# A minibinder on the first helix of a Streptomyces regulator

The binder covered one face of a helix near the N-terminus of its target, an AfsR/SARP family transcriptional regulator from an unclassified Streptomyces. That face was rich in alanine, making a low, largely nonpolar surface bordered by polar side chains.

Target sequence, possibly one domain of the protein: MNEAHLAACEVRVDALLSAGRFQEAVGDAVALVEEHPYHENVHAQLMRALYASGRRAAALEVYQSLRRRMSDDLGITPSPTTRSLHHAMLQDRPAQRYLSAAGAVRCPCPAPPSAAP

Starting minibinder, 94 residues: SREAQAERLGRRMLRMARGLPPEGRRLIERLIRPLKNPGEYTPERFNRNKLILARVFKRDLKSGEVSPSDAARFLDFLFFLGEVLEERRRRAAA

Co-folded model of the target and the binder:
């Protein structure tokens, strides 16, 4: 699989997430993580899809599995971007859309990270 | 034939691309051109343009300038188109 194919698949998962089609996004992201067991962005996409569909514990387990695998196999830890996403999910903040004008509560899930190539 | 199907779908994609911002529209047009211009296809050029389009769609999805449904349709077509163009290239090299 070439770099351009993977990039296009990632954008399609982003499109599904943006459309609120979370179960489809989960299915596509599961396939991508199976093919790319160390690829942090596709794992982050799966985490977001699971979290958005109400499966917070599953989303946290995706992160822990990735972290263990990277440590055991590669001797590294996930990037700051991935760790920040995990941290936001641990805070158990349910708002994916800011519709509340009453509080200063910010969405704990950041906008898609601006990853430089 | 798959090539005839790609030509029919390509005409549809060009019509849909008229609704895209200019940068994305030009990339779709450039990606489709090799269907009628076989000498313009190389795997390197096609993959480079596909990568650029993916980046443009990532930006335009975030800004709302392309709908998620349209982006998914274009990307699905480009996977199919890439297969058709590569198959044609391999047959010509055999």
């Amino acid at each position: 699989m070439n770099e351009a194919h993977l990039a296009a698949c990632e954008v399609r998962v982003d499109a599904l997430l943006s459309a609120g089609r979370f179960q489809e996004a989960v299915g596509d992201a599961v396939a991508l993580v199976e093919e790319h067991p160390y690829h942090e962005n596709v794992h982050a996409q799966l985490m977001r899809a699971l979290y958005a569909s109400g499966r917070r514990a599953a989303a946290l387990e995706v992160y822990q599995s990735l972290r263990r695998r990277m440590s055991d196999d590669l001797g590294i830890t996930p990037s700051p971007t991935t760790r920040s996403l995990h941290h936001a999910m641990l805070q158990d903040r349910p708002a994916q859309r800011y519709l509340s004008a009453a509080g200063a509560v910010r969405c704990p899930c950041p906008a898609p990270p601006s990853a430089a190539p | 034939s798959r090539e005839a199907q790609a030509e029919r779908l390509g005409r549809r994609m060009l019509r849909m691309a008229r609704g895209l911002p200019p940068e994305g529209r030009r990339l779709i047009e450039r990606l489709i051109r090799p269907l009628k211009n076989p000498g313009e296809y190389t795997p390197e050029r096609f993959n480079r343009n596909k990568l650029i389009l993916a980046r443009v769609f990532k930006r335009d999805l975030k800004s709302g300038e392309v709908s998620p449904s349209d982006a998914a349709r274009f990307l699905d077509f480009l996977f199919f188109l890439g297969e058709v163009l590569e198959e044609r290239r391999r047959r010509a090299a055999a």

The binder's third and fourth helices lay against the target from Ala4 to Ala19, with a salt bridge between binder Asp76 and target Arg12. All structures, and all verdicts on whether binding rose, fell or held, were computed rather than measured. Each round made one edit to the template, meaning the best binder so far.

## 1. Position 57

Aspartate went in place of Phe57, a third-helix residue that only grazed target Val11. Against the template, this was predicted to make a poorer binder, and the edit was dropped. No reliable bound arrangement emerged. A negative charge may have been unwelcome beside the nonpolar valine.

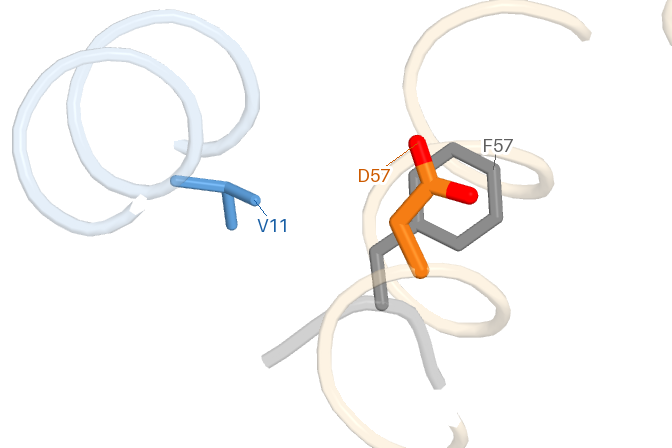
Aspartate in place of Phe57 near target Val11, with the old side chain gray, the new one orange and target residues blue. Each close-up shows one of several predicted models, with close polar atoms joined by dashes; the description keeps to bonds found in a majority of the models.

## 2. Position 79

Valine went in place of Phe79, whose ring reached from the fourth helix to target His5, Ala8 and Cys9. The modelled grip loosened greatly, so phenylalanine stayed. The variant could not be placed with confidence, but valine was probably too short to span the patch the ring had covered.

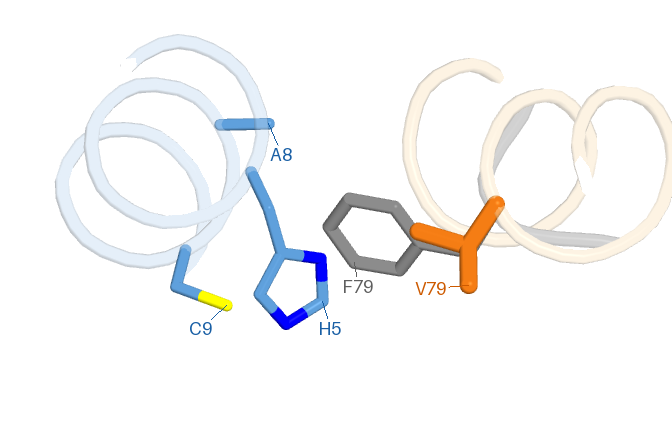
Valine in place of Phe79, overlaid on the template's pose, with target His5, Ala8 and Cys9.

## 3. Position 58

This round put phenylalanine in place of Lys58, which brushed target Val11 from the third helix. The binder ended up with worse predicted binding, and lysine remained. The complex was uncertain, and so faint an original contact did not explain the loss.

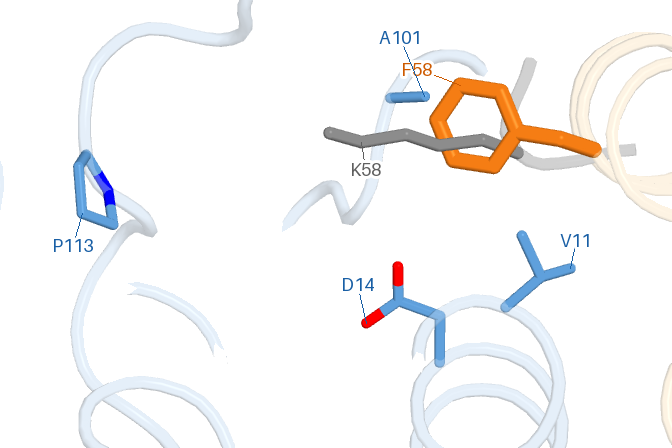
Phenylalanine in place of Lys58, with target Val11, Asp14, Ala101 and Pro113.

## 4. Position 50

Tyrosine went in place of Lys50, a third-helix residue resting on target Ala4. The edit was a large predicted setback and was discarded. No trustworthy binding geometry was found. A broad, rigid ring may not have fitted where a slender lysine could bend along the surface.

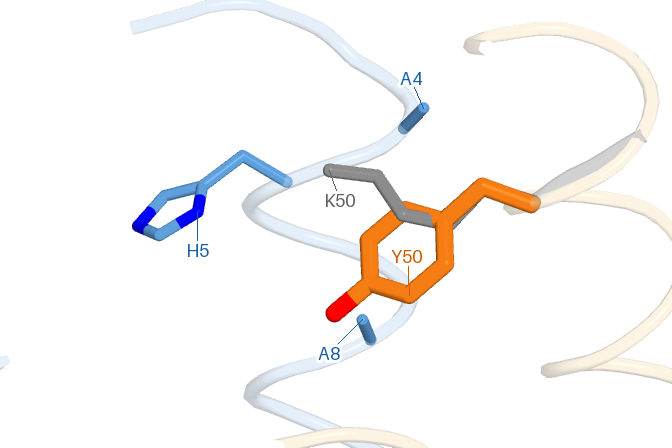
Tyrosine in place of Lys50, overlaid on the template's pose, with target Ala4, His5 and Ala8.

## 5. Position 68

Arginine went in place of Pro68, which nestled against target Ala15, Ser18 and Ala19 from the fourth helix. This was predicted to leave a poorer binder than the template, so proline stayed. The variant's placement was unresolved, but a long, charged chain plausibly suited this patch less than a compact ring.

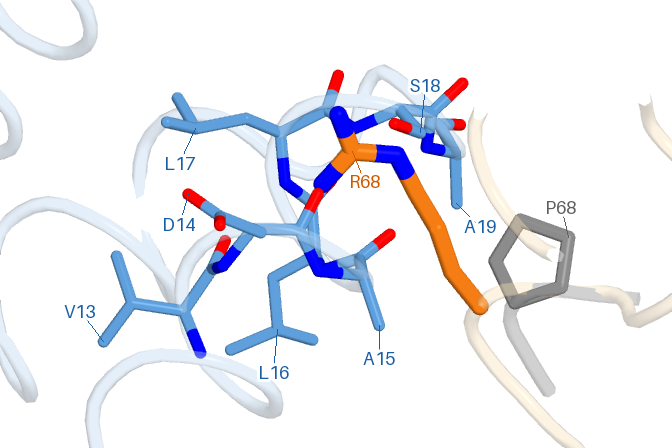
Arginine in place of Pro68, overlaid on the template's pose, with target residues Val13 through Ala19.

## 6. Position 68

Next came tyrosine in place of Pro68, at the same contact with target Ala15, Ser18 and Ala19. The computed grip loosened sharply, and the edit was dropped. No dependable complex emerged. Arginine and tyrosine differ chemically, yet both add bulk and remove proline's backbone constraint, and either change could have mattered.

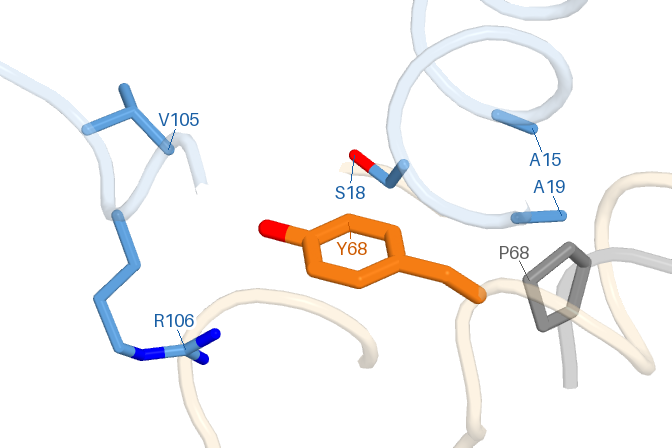
Tyrosine in place of Pro68, with target Ala15, Ser18, Ala19, Val105 and Arg106.

## 7. Position 61

Isoleucine went in place of Leu61, the third helix's contact with target Ala15. The binder ended up binding worse in the prediction, so leucine remained. The new contacts were uncertain. Since these side chains are isomers, shape was the likely cause: isoleucine branches closer to the backbone.

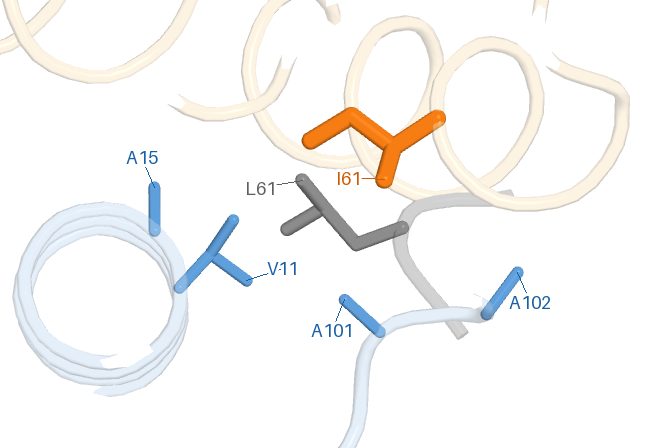
Isoleucine in place of Leu61, with target Val11, Ala15, Ala101 and Ala102.

## 8. Position 73

Glutamate went in place of Arg73, a fourth-helix residue with no persistent target contact. The edit was a large predicted improvement, and this variant became the template. Glutamate made no lasting contact either, so direct interactions did not explain the gain. Reversing a charge may have eased the approach of an arginine-rich binder to target Arg12 and Arg21.

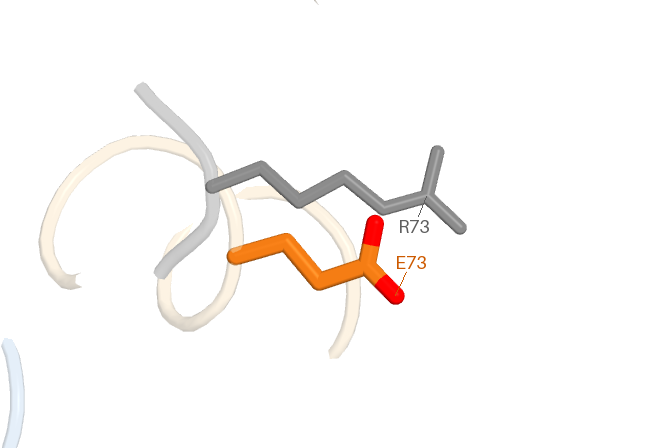
Glutamate in place of Arg73, with no target residue close enough to draw.

## 9. Position 72

Serine went in place of Ala72, which in the new template lay against target Leu16 from the fourth helix. This was predicted to make a far poorer binder, and alanine stayed. The bound arrangement was unclear. Serine adds only a hydroxyl, but shielding that group from water against a leucine would probably have been costly.

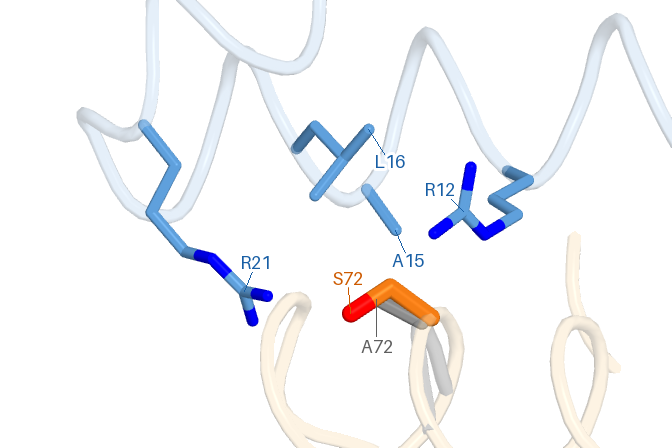
Serine in place of Ala72, overlaid on the template's pose, with target Arg12, Ala15, Leu16 and Arg21.

## 10. Position 50

Tyrosine in place of Lys50 returned, now on the Glu73 template, where the lysine leaned on target Ala8. The modelled grip again loosened greatly, and the template stood. Once more the variant had no reliable placement. The same result in two backgrounds strengthened the inference that the ring fitted poorly.

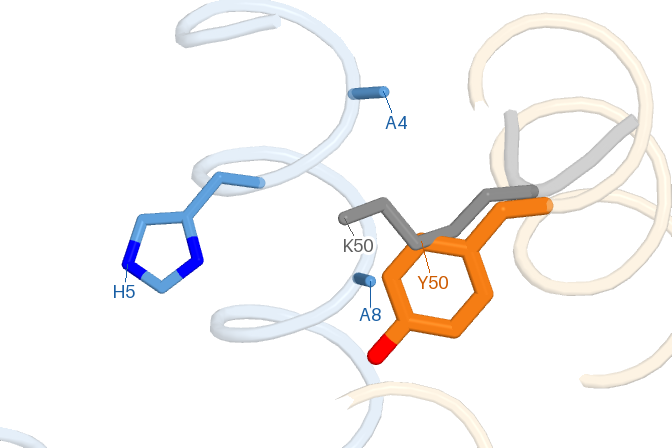
Tyrosine in place of Lys50, with target Ala4, His5 and Ala8.

## 11. Position 75

Lysine went in place of Leu75, a fourth-helix residue pressed against target Val11 and Arg12. The binder ended up with far worse predicted binding, so leucine was retained. No credible complex was obtained. Lysine likely spoiled nonpolar packing while bringing a positive charge near the target's arginine.

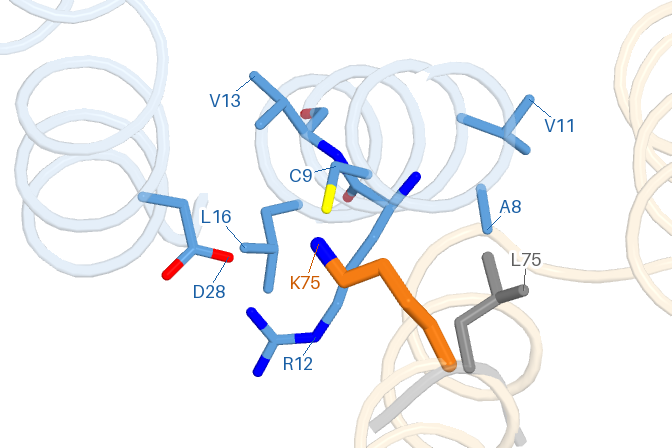
Lysine in place of Leu75, overlaid on the template's pose, with target residues including Ala8, Val11 and Arg12.

## 12. Position 47

Methionine went in place of Asn47, which met target Ala4 from the third helix. The edit was a predicted setback and was not kept. Methionine touched target Met1 as well as Ala4, but binder Ala54 lost its contact with target Ala7. The longer side chain may have gained at the edge by disturbing packing farther in.

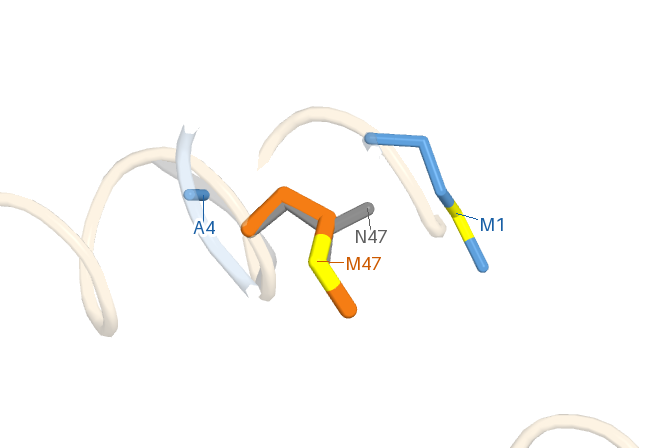
Methionine in place of Asn47, with target Met1 and Ala4.

## 13. Position 69

Aspartate went in place of Ser69, a fourth-helix residue that skimmed target Ala19 and Arg21. Against the template, this was predicted to make a better binder, and it was carried forward with Glu73. Aspartate formed a salt bridge with Arg21, in the loop beyond the target helix. Turning a glancing contact into a charge pair probably supplied the gain.

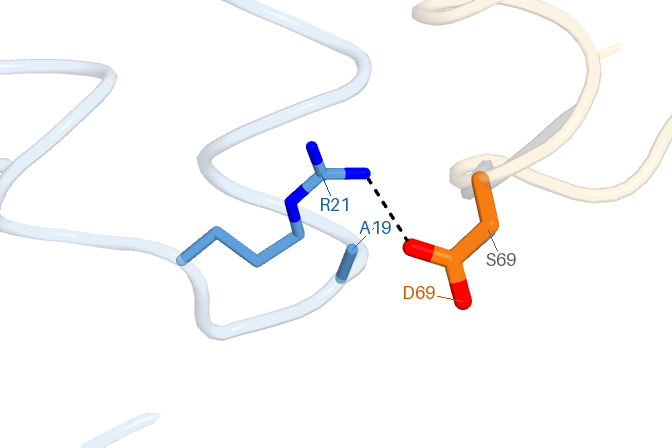
Aspartate in place of Ser69, with target Ala19 and Arg21.

## 14. Position 50

Glutamate went in place of Lys50, which now lay across target Ala4 and Ala8. The computed grip neither tightened nor loosened appreciably, so the template stood. Glutamate kept both contacts and also touched target His5, forming a hydrogen bond. The cost of partly removing water from the carboxylate may have cancelled that bond's benefit.

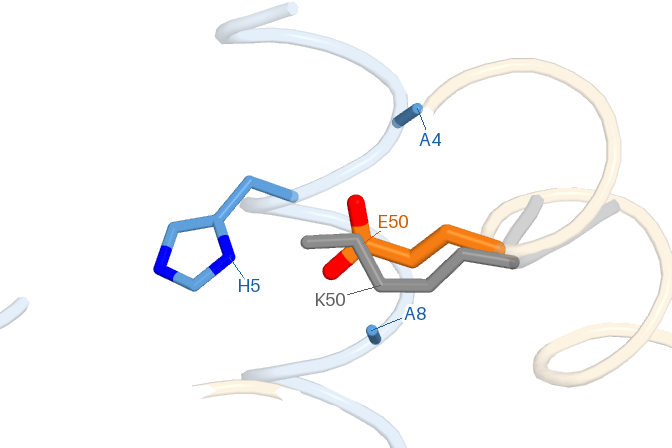
Glutamate in place of Lys50, with target Ala4, His5 and Ala8.

## 15. Position 47

This round put phenylalanine in place of Asn47, still against target Ala4. The binder ended up binding worse in the model, and asparagine remained. The ring rested on target Met1 instead, and binder Lys50 also lost touch with target Ala4. As with methionine, a larger nonpolar residue here seemed to unsettle neighbouring contacts.

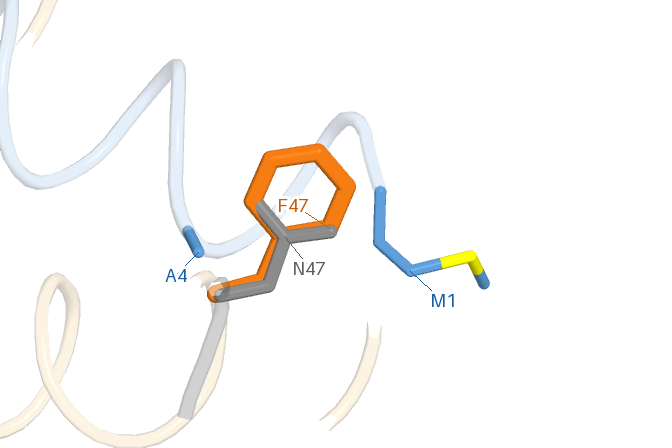
Phenylalanine in place of Asn47, with target Met1 and Ala4.

## 16. Position 79

Tyrosine went in place of Phe79, which covered target His5, Ala8 and Cys9. The edit was predicted to be a wash and was not adopted. Of those contacts, tyrosine kept only His5. Set beside the valine result, this suggested that an aromatic ring against the histidine mattered most.

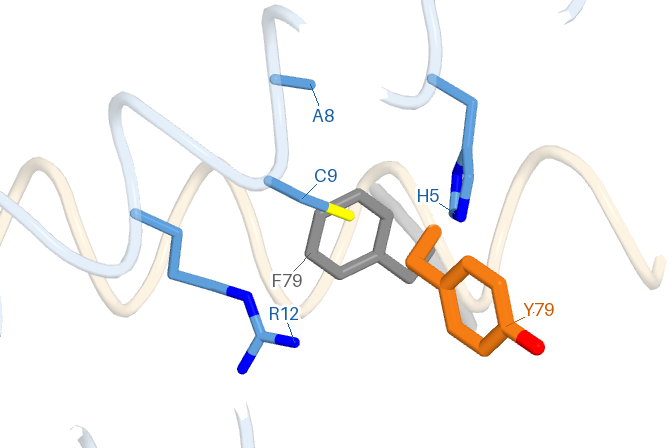
Tyrosine in place of Phe79, with target His5, Ala8, Cys9 and Arg12.

## 17. Position 50

Leucine went in place of Lys50, over target Ala4 and Ala8. This was predicted to make a better binder, and Leu50 joined Asp69 and Glu73 in the template. Leucine touched the same alanines. It probably matched their methyl groups better than charged lysine or glutamate did, while avoiding the bulk of tyrosine.

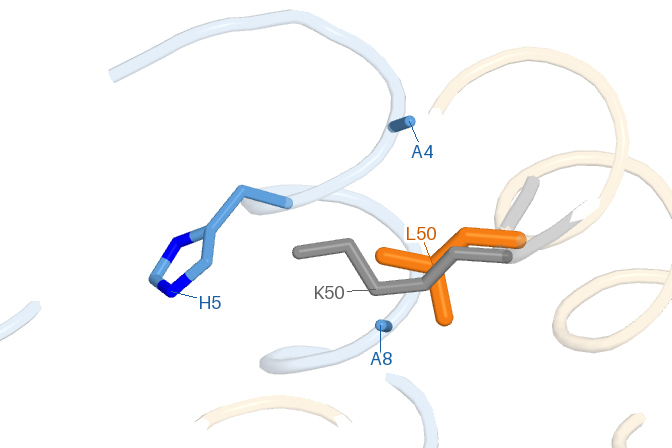
Leucine in place of Lys50, with target Ala4, His5 and Ala8.

## 18. Position 57

Serine went in place of Phe57, still only lightly touching target Val11. The modelled grip held about steady, and the template was retained. Serine made a similarly marginal contact. The ring thus seemed dispensable, pointing to charge as aspartate's earlier problem, although the templates differed.

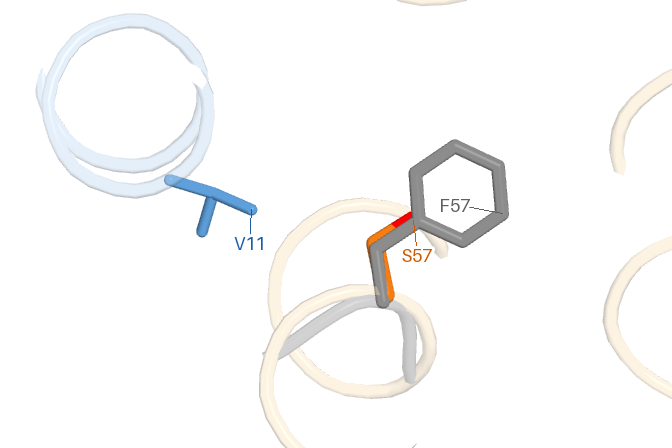
Serine in place of Phe57 near target Val11, with the old binder overlaid on the new pose.

## What this target wanted from a binder

The best design carried leucine in place of Lys50, aspartate in place of Ser69 and glutamate in place of Arg73. It was predicted to bind far better than the starting design, with a confidently modelled interface.

Final sequence: SREAQAERLGRRMLRMARGLPPEGRRLIERLIRPLKNPGEYTPERFNRNLLILARVFKRDLKSGEVSPDDAAEFLDFLFFLGEVLEERRRRAAA

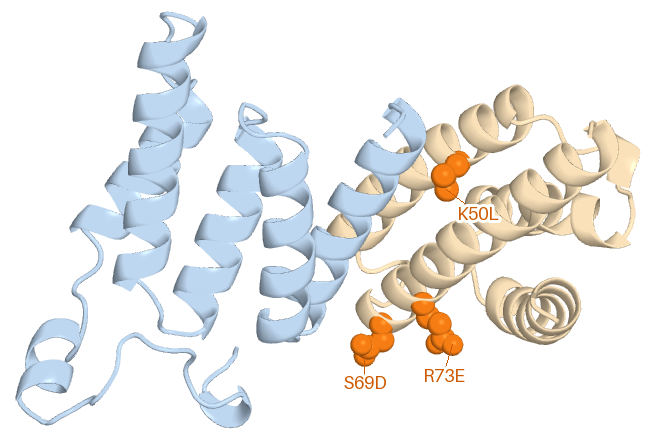
The final complex, with the target pale blue, the binder pale orange and side chains that differ from the start as orange spheres.

Along the binder's third helix, the predictions favored leucine at position 50, over target Ala4 and Ala8, and at 61, against target Ala15. Asparagine suited position 47 better than larger nonpolar residues did. Binder Leu51 rested on target Glu3 and Ala4, and binder Ala54 on target Ala7 and Ala8, though neither position was varied.

Along the fourth helix, they favored compact proline at 68, small nonpolar alanine at 72, leucine at 75 against target Val11 and Arg12, and an aromatic ring at 79 against target His5. Acidic residues complemented this packing: binder Asp69 paired with target Arg21, the unedited Asp76 paired with target Arg12, and Glu73 helped without any steady contact.

The predictions disfavored added bulk at binder positions 47 and 68, tyrosine at 50, aspartate at 57, phenylalanine at 58, isoleucine at 61, a hydroxyl at 72, a positive charge at 75 and a short side chain at 79. Overall, they favored closely fitted nonpolar side chains on the target's alanine-rich face and negative charge toward its arginines.